Side-chain changes in a minibinder against SsaH

The site on SsaH, a type III secretion system protein from Burkholderiaceae, poses a problem of nonpolar fit. Its mostly helical surface is rich in leucine and alanine, whose side chains offer no hydrogen bonds, so a binder must rely largely on matching shape and excluding water. The binder here is a helical protein of 78 residues.

Target sequence, possibly one domain of the protein: MSAVLQQEIKRLLVEAAIAAPNYGLTMPAQGLLNALPALGLDRETKALTTAMIRFGLKKPRSALNALKGIDNEDARVLRQTIVEYLEEMERKRRAWMG

Starting binder: MEEKEIVKILSELLKGTFKIIKNSKDSKKGKEIKKEAKEVFVEAIKILLELLKGGDDEELYKKAKKLLTIFNNIKKKV

Predicted structure:
Amino acid sequence: MSAVLQQEIKRLLVEAAIAAPNYGLTMPAQGLLNALPALGLDRETKALTTAMIRFGLKKPRSALNALKGIDNEDARVLRQTIVEYLEEMERKRRAWMG
Amino acid sequence: MEEKEIVKILSELLKGTFKIIKNSKDSKKGKEIKKEAKEVFVEAIKILLELLKGGDDEELYKKAKKLLTIFNNIKKKV
């Protein structure tokens, strides 16, 4: 598979992960997460895919953990999206607690 | 190359299912259409992951084409 096509697949996966909260993906993709380390993906692709699935499963802190040390543009965009989500959740929690 | 065609199909599926999920009404029919679209979305992700793994292009192409047929049937209900 060409490097260009690999990047396109990663981009689609990142876009899907960003959209996942709107999909209400409550179905466990845990089997997919467990299989990812064995897929032979390069480090960056594995991290992005893991983060996207975890974020879609409503595990944003675990998703950030997967992006640790990844410094490509897709990871920066996803990290920022997840951080903004966490900040919004914290604002809601503070408002609820009064 | 089959890989390019697979990615084209799956890109269309992800975009199309997202639109259906976002725009579906809160009716019983709309909720069923949304559920079907979510299933297509999840399966499209699985195929993309298998493609990154270096899975069999011909097998994955057949899966992608089947999934596209399912998606086209969902679109008829919208």

All structures and binding outcomes here are computed, not measured. Each mutant is made from, and compared with, the incumbent, meaning the best design so far. Changes always refer to binder residues.

(1) Against the target, Ser11Lys is predicted to perform on par with the incumbent. Serine and lysine at this helix 1 position both touch target Leu12, so the added length and charge find no new partner. Serine stays.

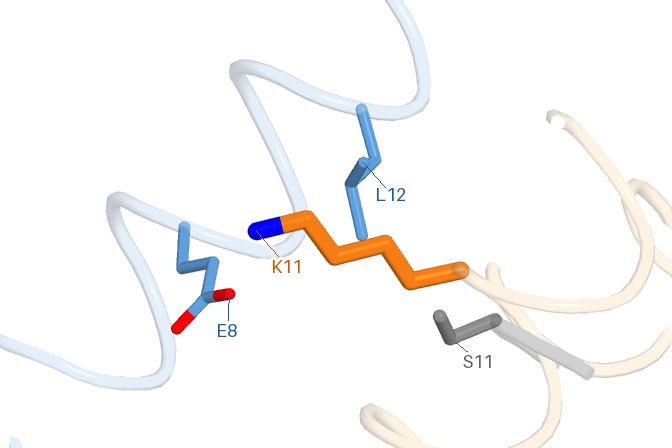
Ser11Lys, with the old side chain gray, the new one orange, and target Glu8 and Leu12 blue. These views use one predicted model apiece and draw its polar contacts as dashes; the text counts only contacts that most of the models share.

(2) With Val7Lys, binding is expected to be severely compromised. The helix 1 valine rests against target Leu5 and Ile9, whereas the mutant cannot be placed reliably on the target. The likely cause is the cost of burying a charge between hydrocarbon side chains. Valine is retained.

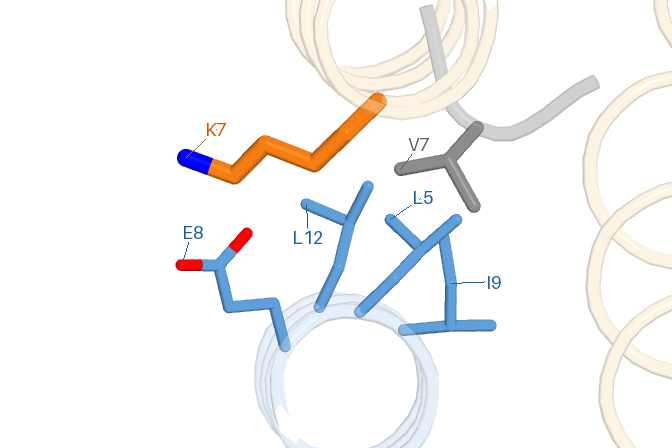
Val7Lys with target Leu5, Glu8, Ile9 and Leu12.

(3) Introducing Ile21Met gives essentially no shift in predicted binding. The helix 1 isoleucine meets target Tyr23, and methionine also reaches target Leu25. The cost of ordering a more flexible chain may offset that gain, and the change is not kept.

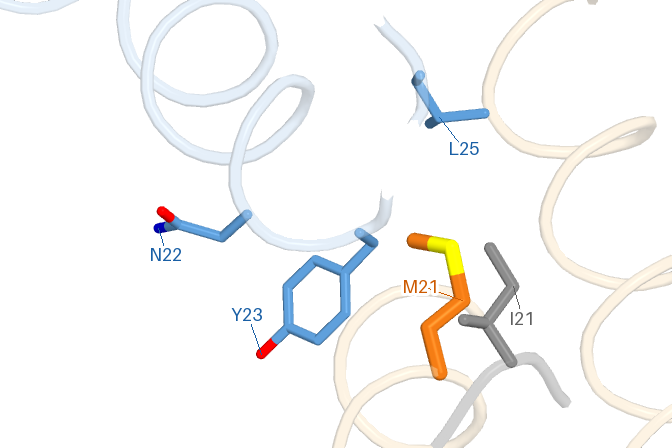
Ile21Met with target Asn22, Tyr23 and Leu25.

(4) Computed against the incumbent, Leu52Ala is negative for binding. The helix 2 leucine contacts target Ile9 and Leu41, and with alanine no dependable arrangement of the complex emerges. A methyl group is probably too short to cover this nonpolar patch. Leucine stays.

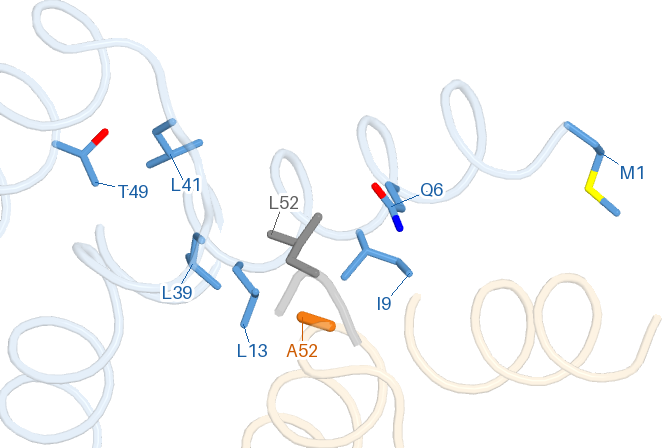
Leu52Ala with target residues including Ile9, Leu39 and Leu41.

(5) Ser11Gly performs about as well as the incumbent in the prediction. Glycine only grazes target Leu12, which serine contacts more fully. Together with the lysine result, this suggests that the side chain at binder position 11 contributes little. The incumbent stands.

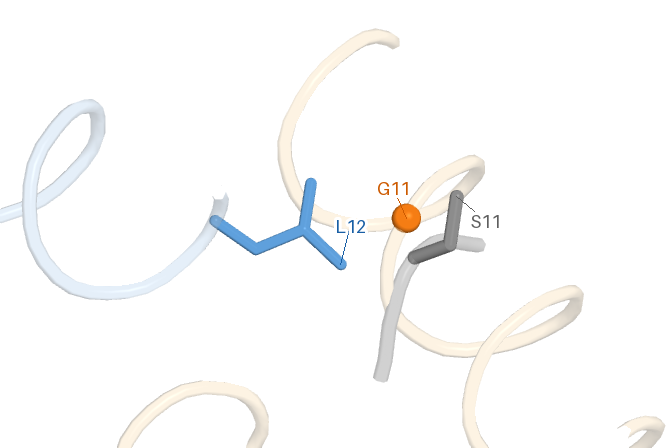
Ser11Gly with target Leu12.

(6) If Val7Trp and Lys53Tyr are made together, binding is expected to suffer. In the incumbent, the valine contacts target Leu5 and Ile9, and the helix 2 lysine lies against target Leu39. The mutant's placement is uncertain. Either aromatic ring might crowd the interface, but their effects cannot be separated, and both changes are dropped.

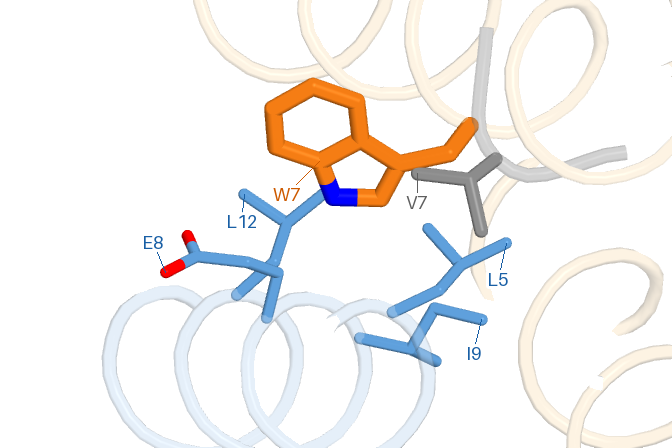
Val7Trp with target Leu5, Glu8, Ile9 and Leu12.

(7) Introducing Glu3Lys with Ile45Leu brings a steep decline in predicted binding. The helix 1 glutamate lies against target Met1 and Leu5, and the helix 2 isoleucine against target Ala16. One change reverses a charge and the other moves a branch point. Without a reliable mutant complex, the contacts cannot show which matters. Neither is kept.

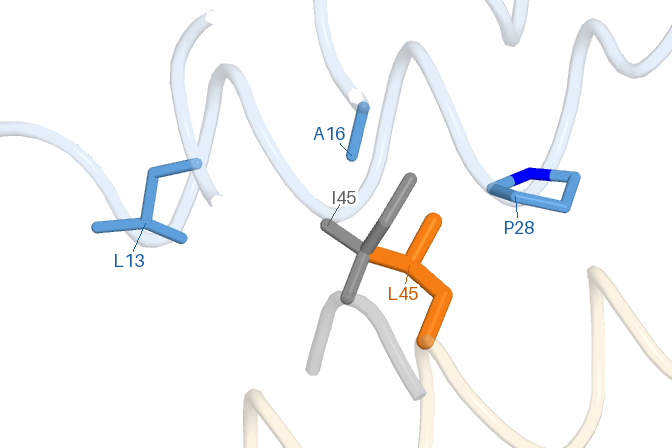
Ile45Leu with target Leu13, Ala16 and Pro28.

(8) The computed outcome of Leu48Tyr is strongly negative for binding. This helix 2 leucine nestles among target Ile9, Leu12 and Leu13, while the mutant has no well-defined binding mode. A rigid ring with a polar hydroxyl plausibly fits this aliphatic cluster poorly. Leucine is retained.

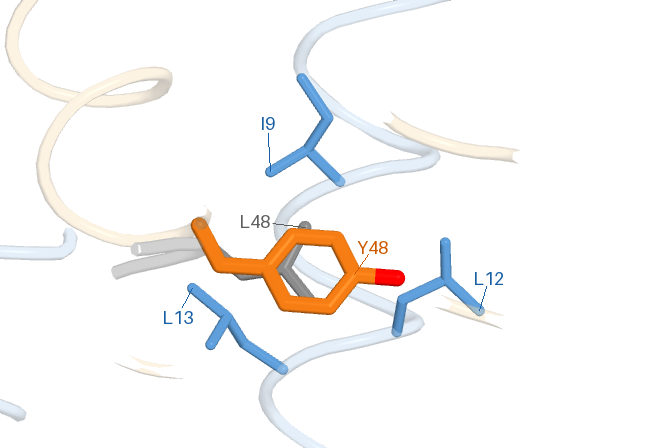
Leu48Tyr with target Ile9, Leu12 and Leu13.

(9) Against the target, Phe41Trp is predicted to outperform the incumbent. The helix 2 phenylalanine contacts target Ala16 and Leu25, and tryptophan extends this to Ala20, Pro28 and Leu32. The small target alanines seem to leave room that the broader indole fills. Elsewhere, binder Phe18 gains contact with target Ala16 and Leu25, while binder Lys38 loses its hydrogen bond to the backbone of target Tyr23. The added packing apparently outweighs that loss, and this mutant becomes the incumbent.

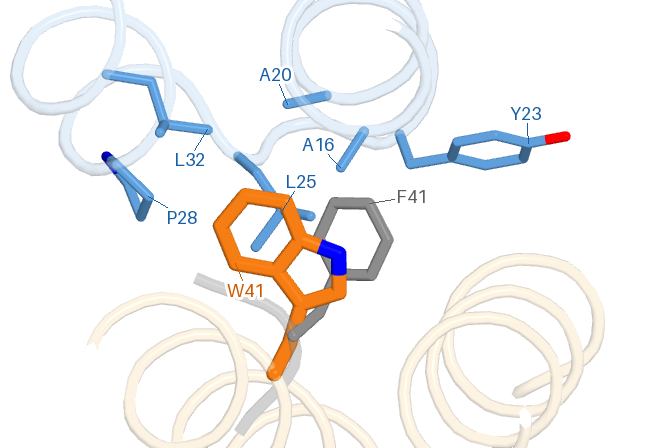
Phe41Trp with target Ala16, Ala20, Tyr23, Leu25, Pro28 and Leu32.

(10) With Leu52Phe, binding is expected to improve. In the current incumbent, the leucine contacts target Gln6, Ile9 and Lys10. Phenylalanine keeps these and adds target Leu39, although binder Phe18 parts from target Leu25. Given the loss with alanine, this position appears to reward a large nonpolar side chain. The change is carried forward.

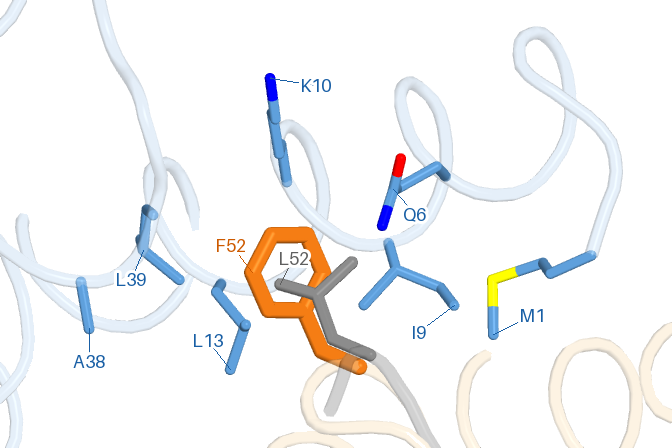
Leu52Phe with target residues including Gln6, Ile9, Lys10 and Leu39.

(11) Introducing Lys4Gln leaves predicted binding about where it is. Both residues touch target Leu5 from helix 1, presumably through their methylene groups, so the positive charge seems dispensable. Lysine stays.

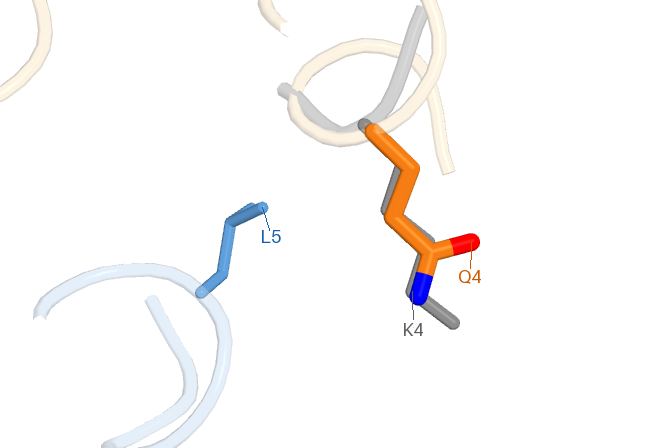
Lys4Gln with target Leu5.

(12) Computed against the incumbent, Glu3Gln with Leu51Ser is negative for binding. Glutamine preserves the glutamate's contact with target Met1. On helix 2, however, serine only brushes target Met1 and Ile9, which leucine covers, and binder Val7 loses touch with target Leu5. Lost nonpolar packing at position 51 is the likelier cause, though it is not isolated. Both changes are dropped.

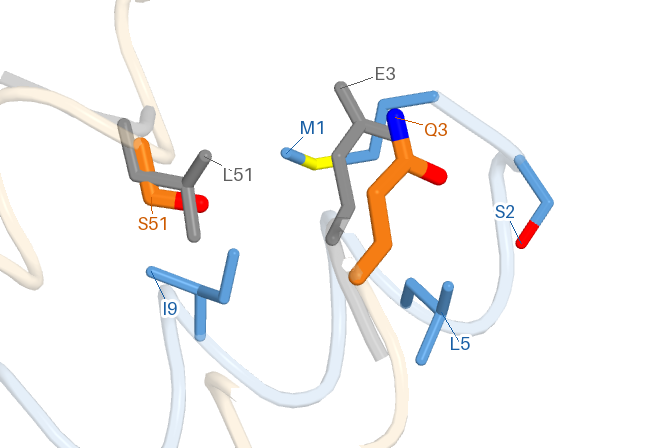
Glu3Gln and Leu51Ser with target Met1, Ser2, Leu5 and Ile9.

(13) The mutant carrying Phe18Leu and Val42Thr is predicted to perform better than the incumbent. On helix 1, leucine keeps the phenylalanine's contact with target Tyr23 but gives up Ala16 and Ala19. On helix 2, threonine touches target Pro28, as the similarly shaped valine does. These contacts do not explain the gain, and neither change can be credited alone. Both are carried forward.

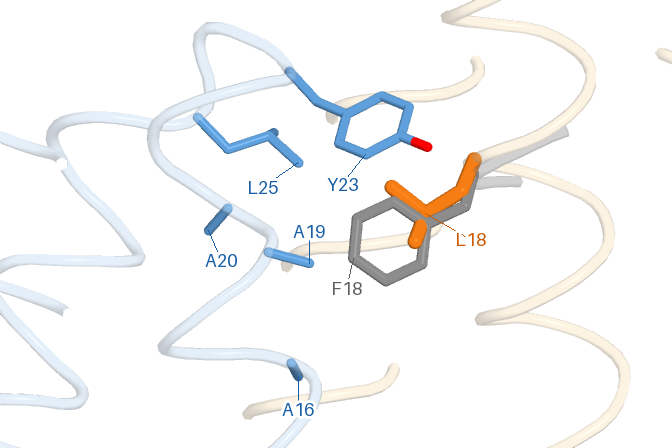
Phe18Leu with target Ala16, Ala19, Ala20, Tyr23 and Leu25.

(14) If Lys38Trp and Leu51Trp are combined, binding is expected to weaken sharply. In the incumbent, the helix 2 lysine leans on target Leu25, and the leucine on target Met1 and Ile9. No trustworthy complex is obtained for the mutant. One or both indoles may be too bulky to let the helix seat, and neither is kept.

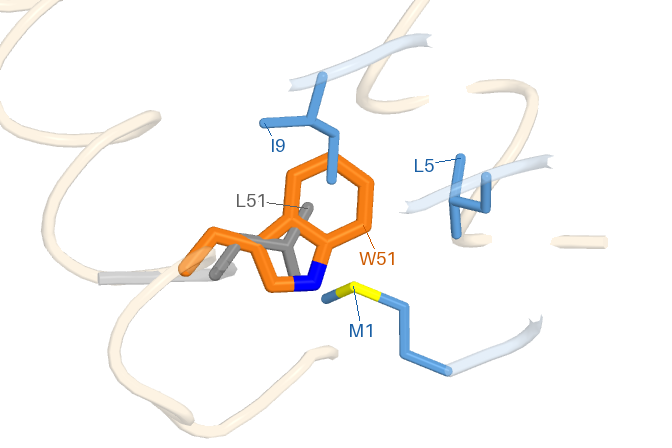
Leu51Trp with target Met1, Leu5 and Ile9.

(15) Introducing Ile21Ala with Leu48Phe produces a large decline in predicted binding. The isoleucine normally meets target Tyr23, and the leucine target Ile9, Leu12 and Leu13, but the mutant's position is unresolved. The result echoes Leu48Tyr and suggests that a ring fits poorly even without a hydroxyl, although shortening residue 21 may also contribute. The incumbent stands.

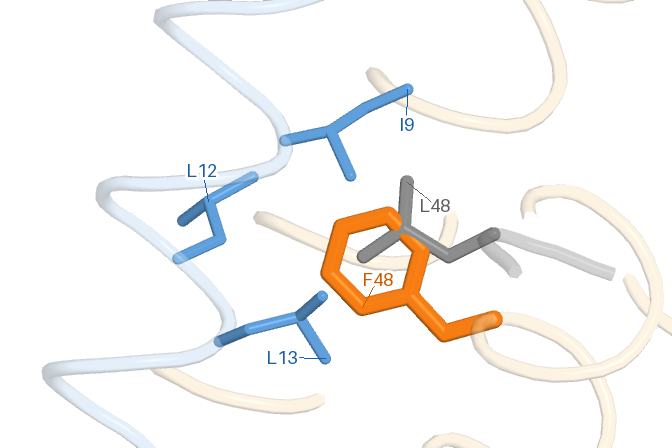
Leu48Phe with target Ile9, Leu12 and Leu13.

(16) The computed outcome of Ile45Ala with Lys63Glu is positive for binding. The isoleucine, which by now contacts target Leu13 and Leu32, gives way to an alanine that scarcely reaches Leu13. Meanwhile, binder Leu49 gains target Ala35, and binder Phe52 gains target Leu13, so the smaller residue may let helix 2 settle closer. Position 63, on helix 3, has no persistent target contact in either form, but an indirect effect of its charge reversal cannot be excluded. Both changes are kept.

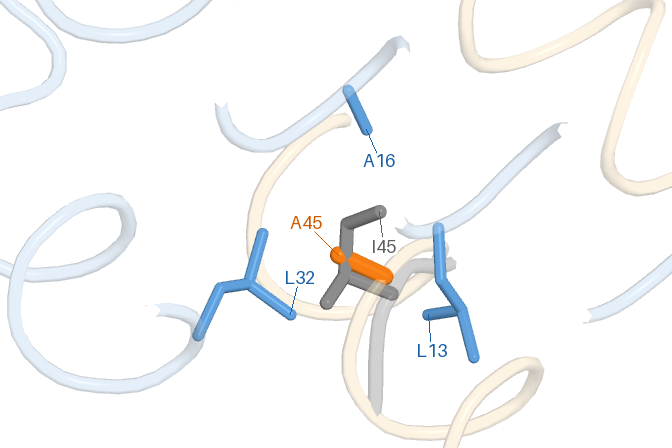
Ile45Ala with target Leu13, Ala16 and Leu32.

(17) Phe71Tyr is predicted to perform on par with the incumbent. Neither ring makes lasting contact with the target from helix 3, which probably explains why the hydroxyl matters so little. Phenylalanine stays.

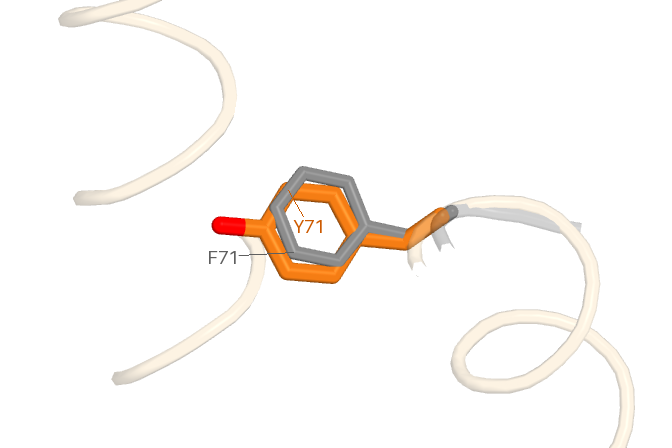
Phe71Tyr, with no target residue close enough to be drawn.

The best design overall is mutant 16, which carries Phe18Leu, Phe41Trp, Val42Thr, Ile45Ala, Leu52Phe and Lys63Glu. It is predicted to bind far better than the starting binder, and its interface is modelled with confidence.

Final binder: MEEKEIVKILSELLKGTLKIIKNSKDSKKGKEIKKEAKEVWTEAAKILLELFKGGDDEELYKEAKKLLTIFNNIKKKV

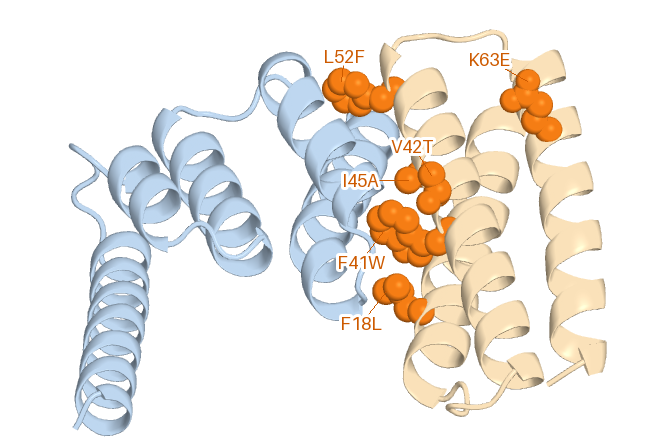
The final complex, with the target pale blue, the binder pale orange, and side chains that differ from the start as orange spheres.

The predictions favor a nonpolar face on binder helix 2, with bulk in specific places. The clearest preferences are tryptophan at 41, spanning target Ala16, Ala20, Leu25, Pro28 and Leu32, and phenylalanine at 52, bridging target Ile9, Leu13 and Leu39. Between them, leucine suits position 48 and probably 51, while binder Leu49 adds further packing. Helix 1 supports this face with valine at 7, against target Leu5 and Ile9, and nonpolar residues at 18 and 21, against target Tyr23. Binder Leu18 with Thr42, and Ala45 with Glu63, are favored as pairs, with their separate contributions unknown.

The predictions disfavor lysine at binder position 7, tyrosine at 48 and alanine at 52. Paired changes also caution, less decisively, against tryptophan at 7 or 38, phenylalanine at 48, serine or tryptophan at 51, and lysine at 3 together with leucine at 45. The changes tried at 4, 11 and 71 make little difference.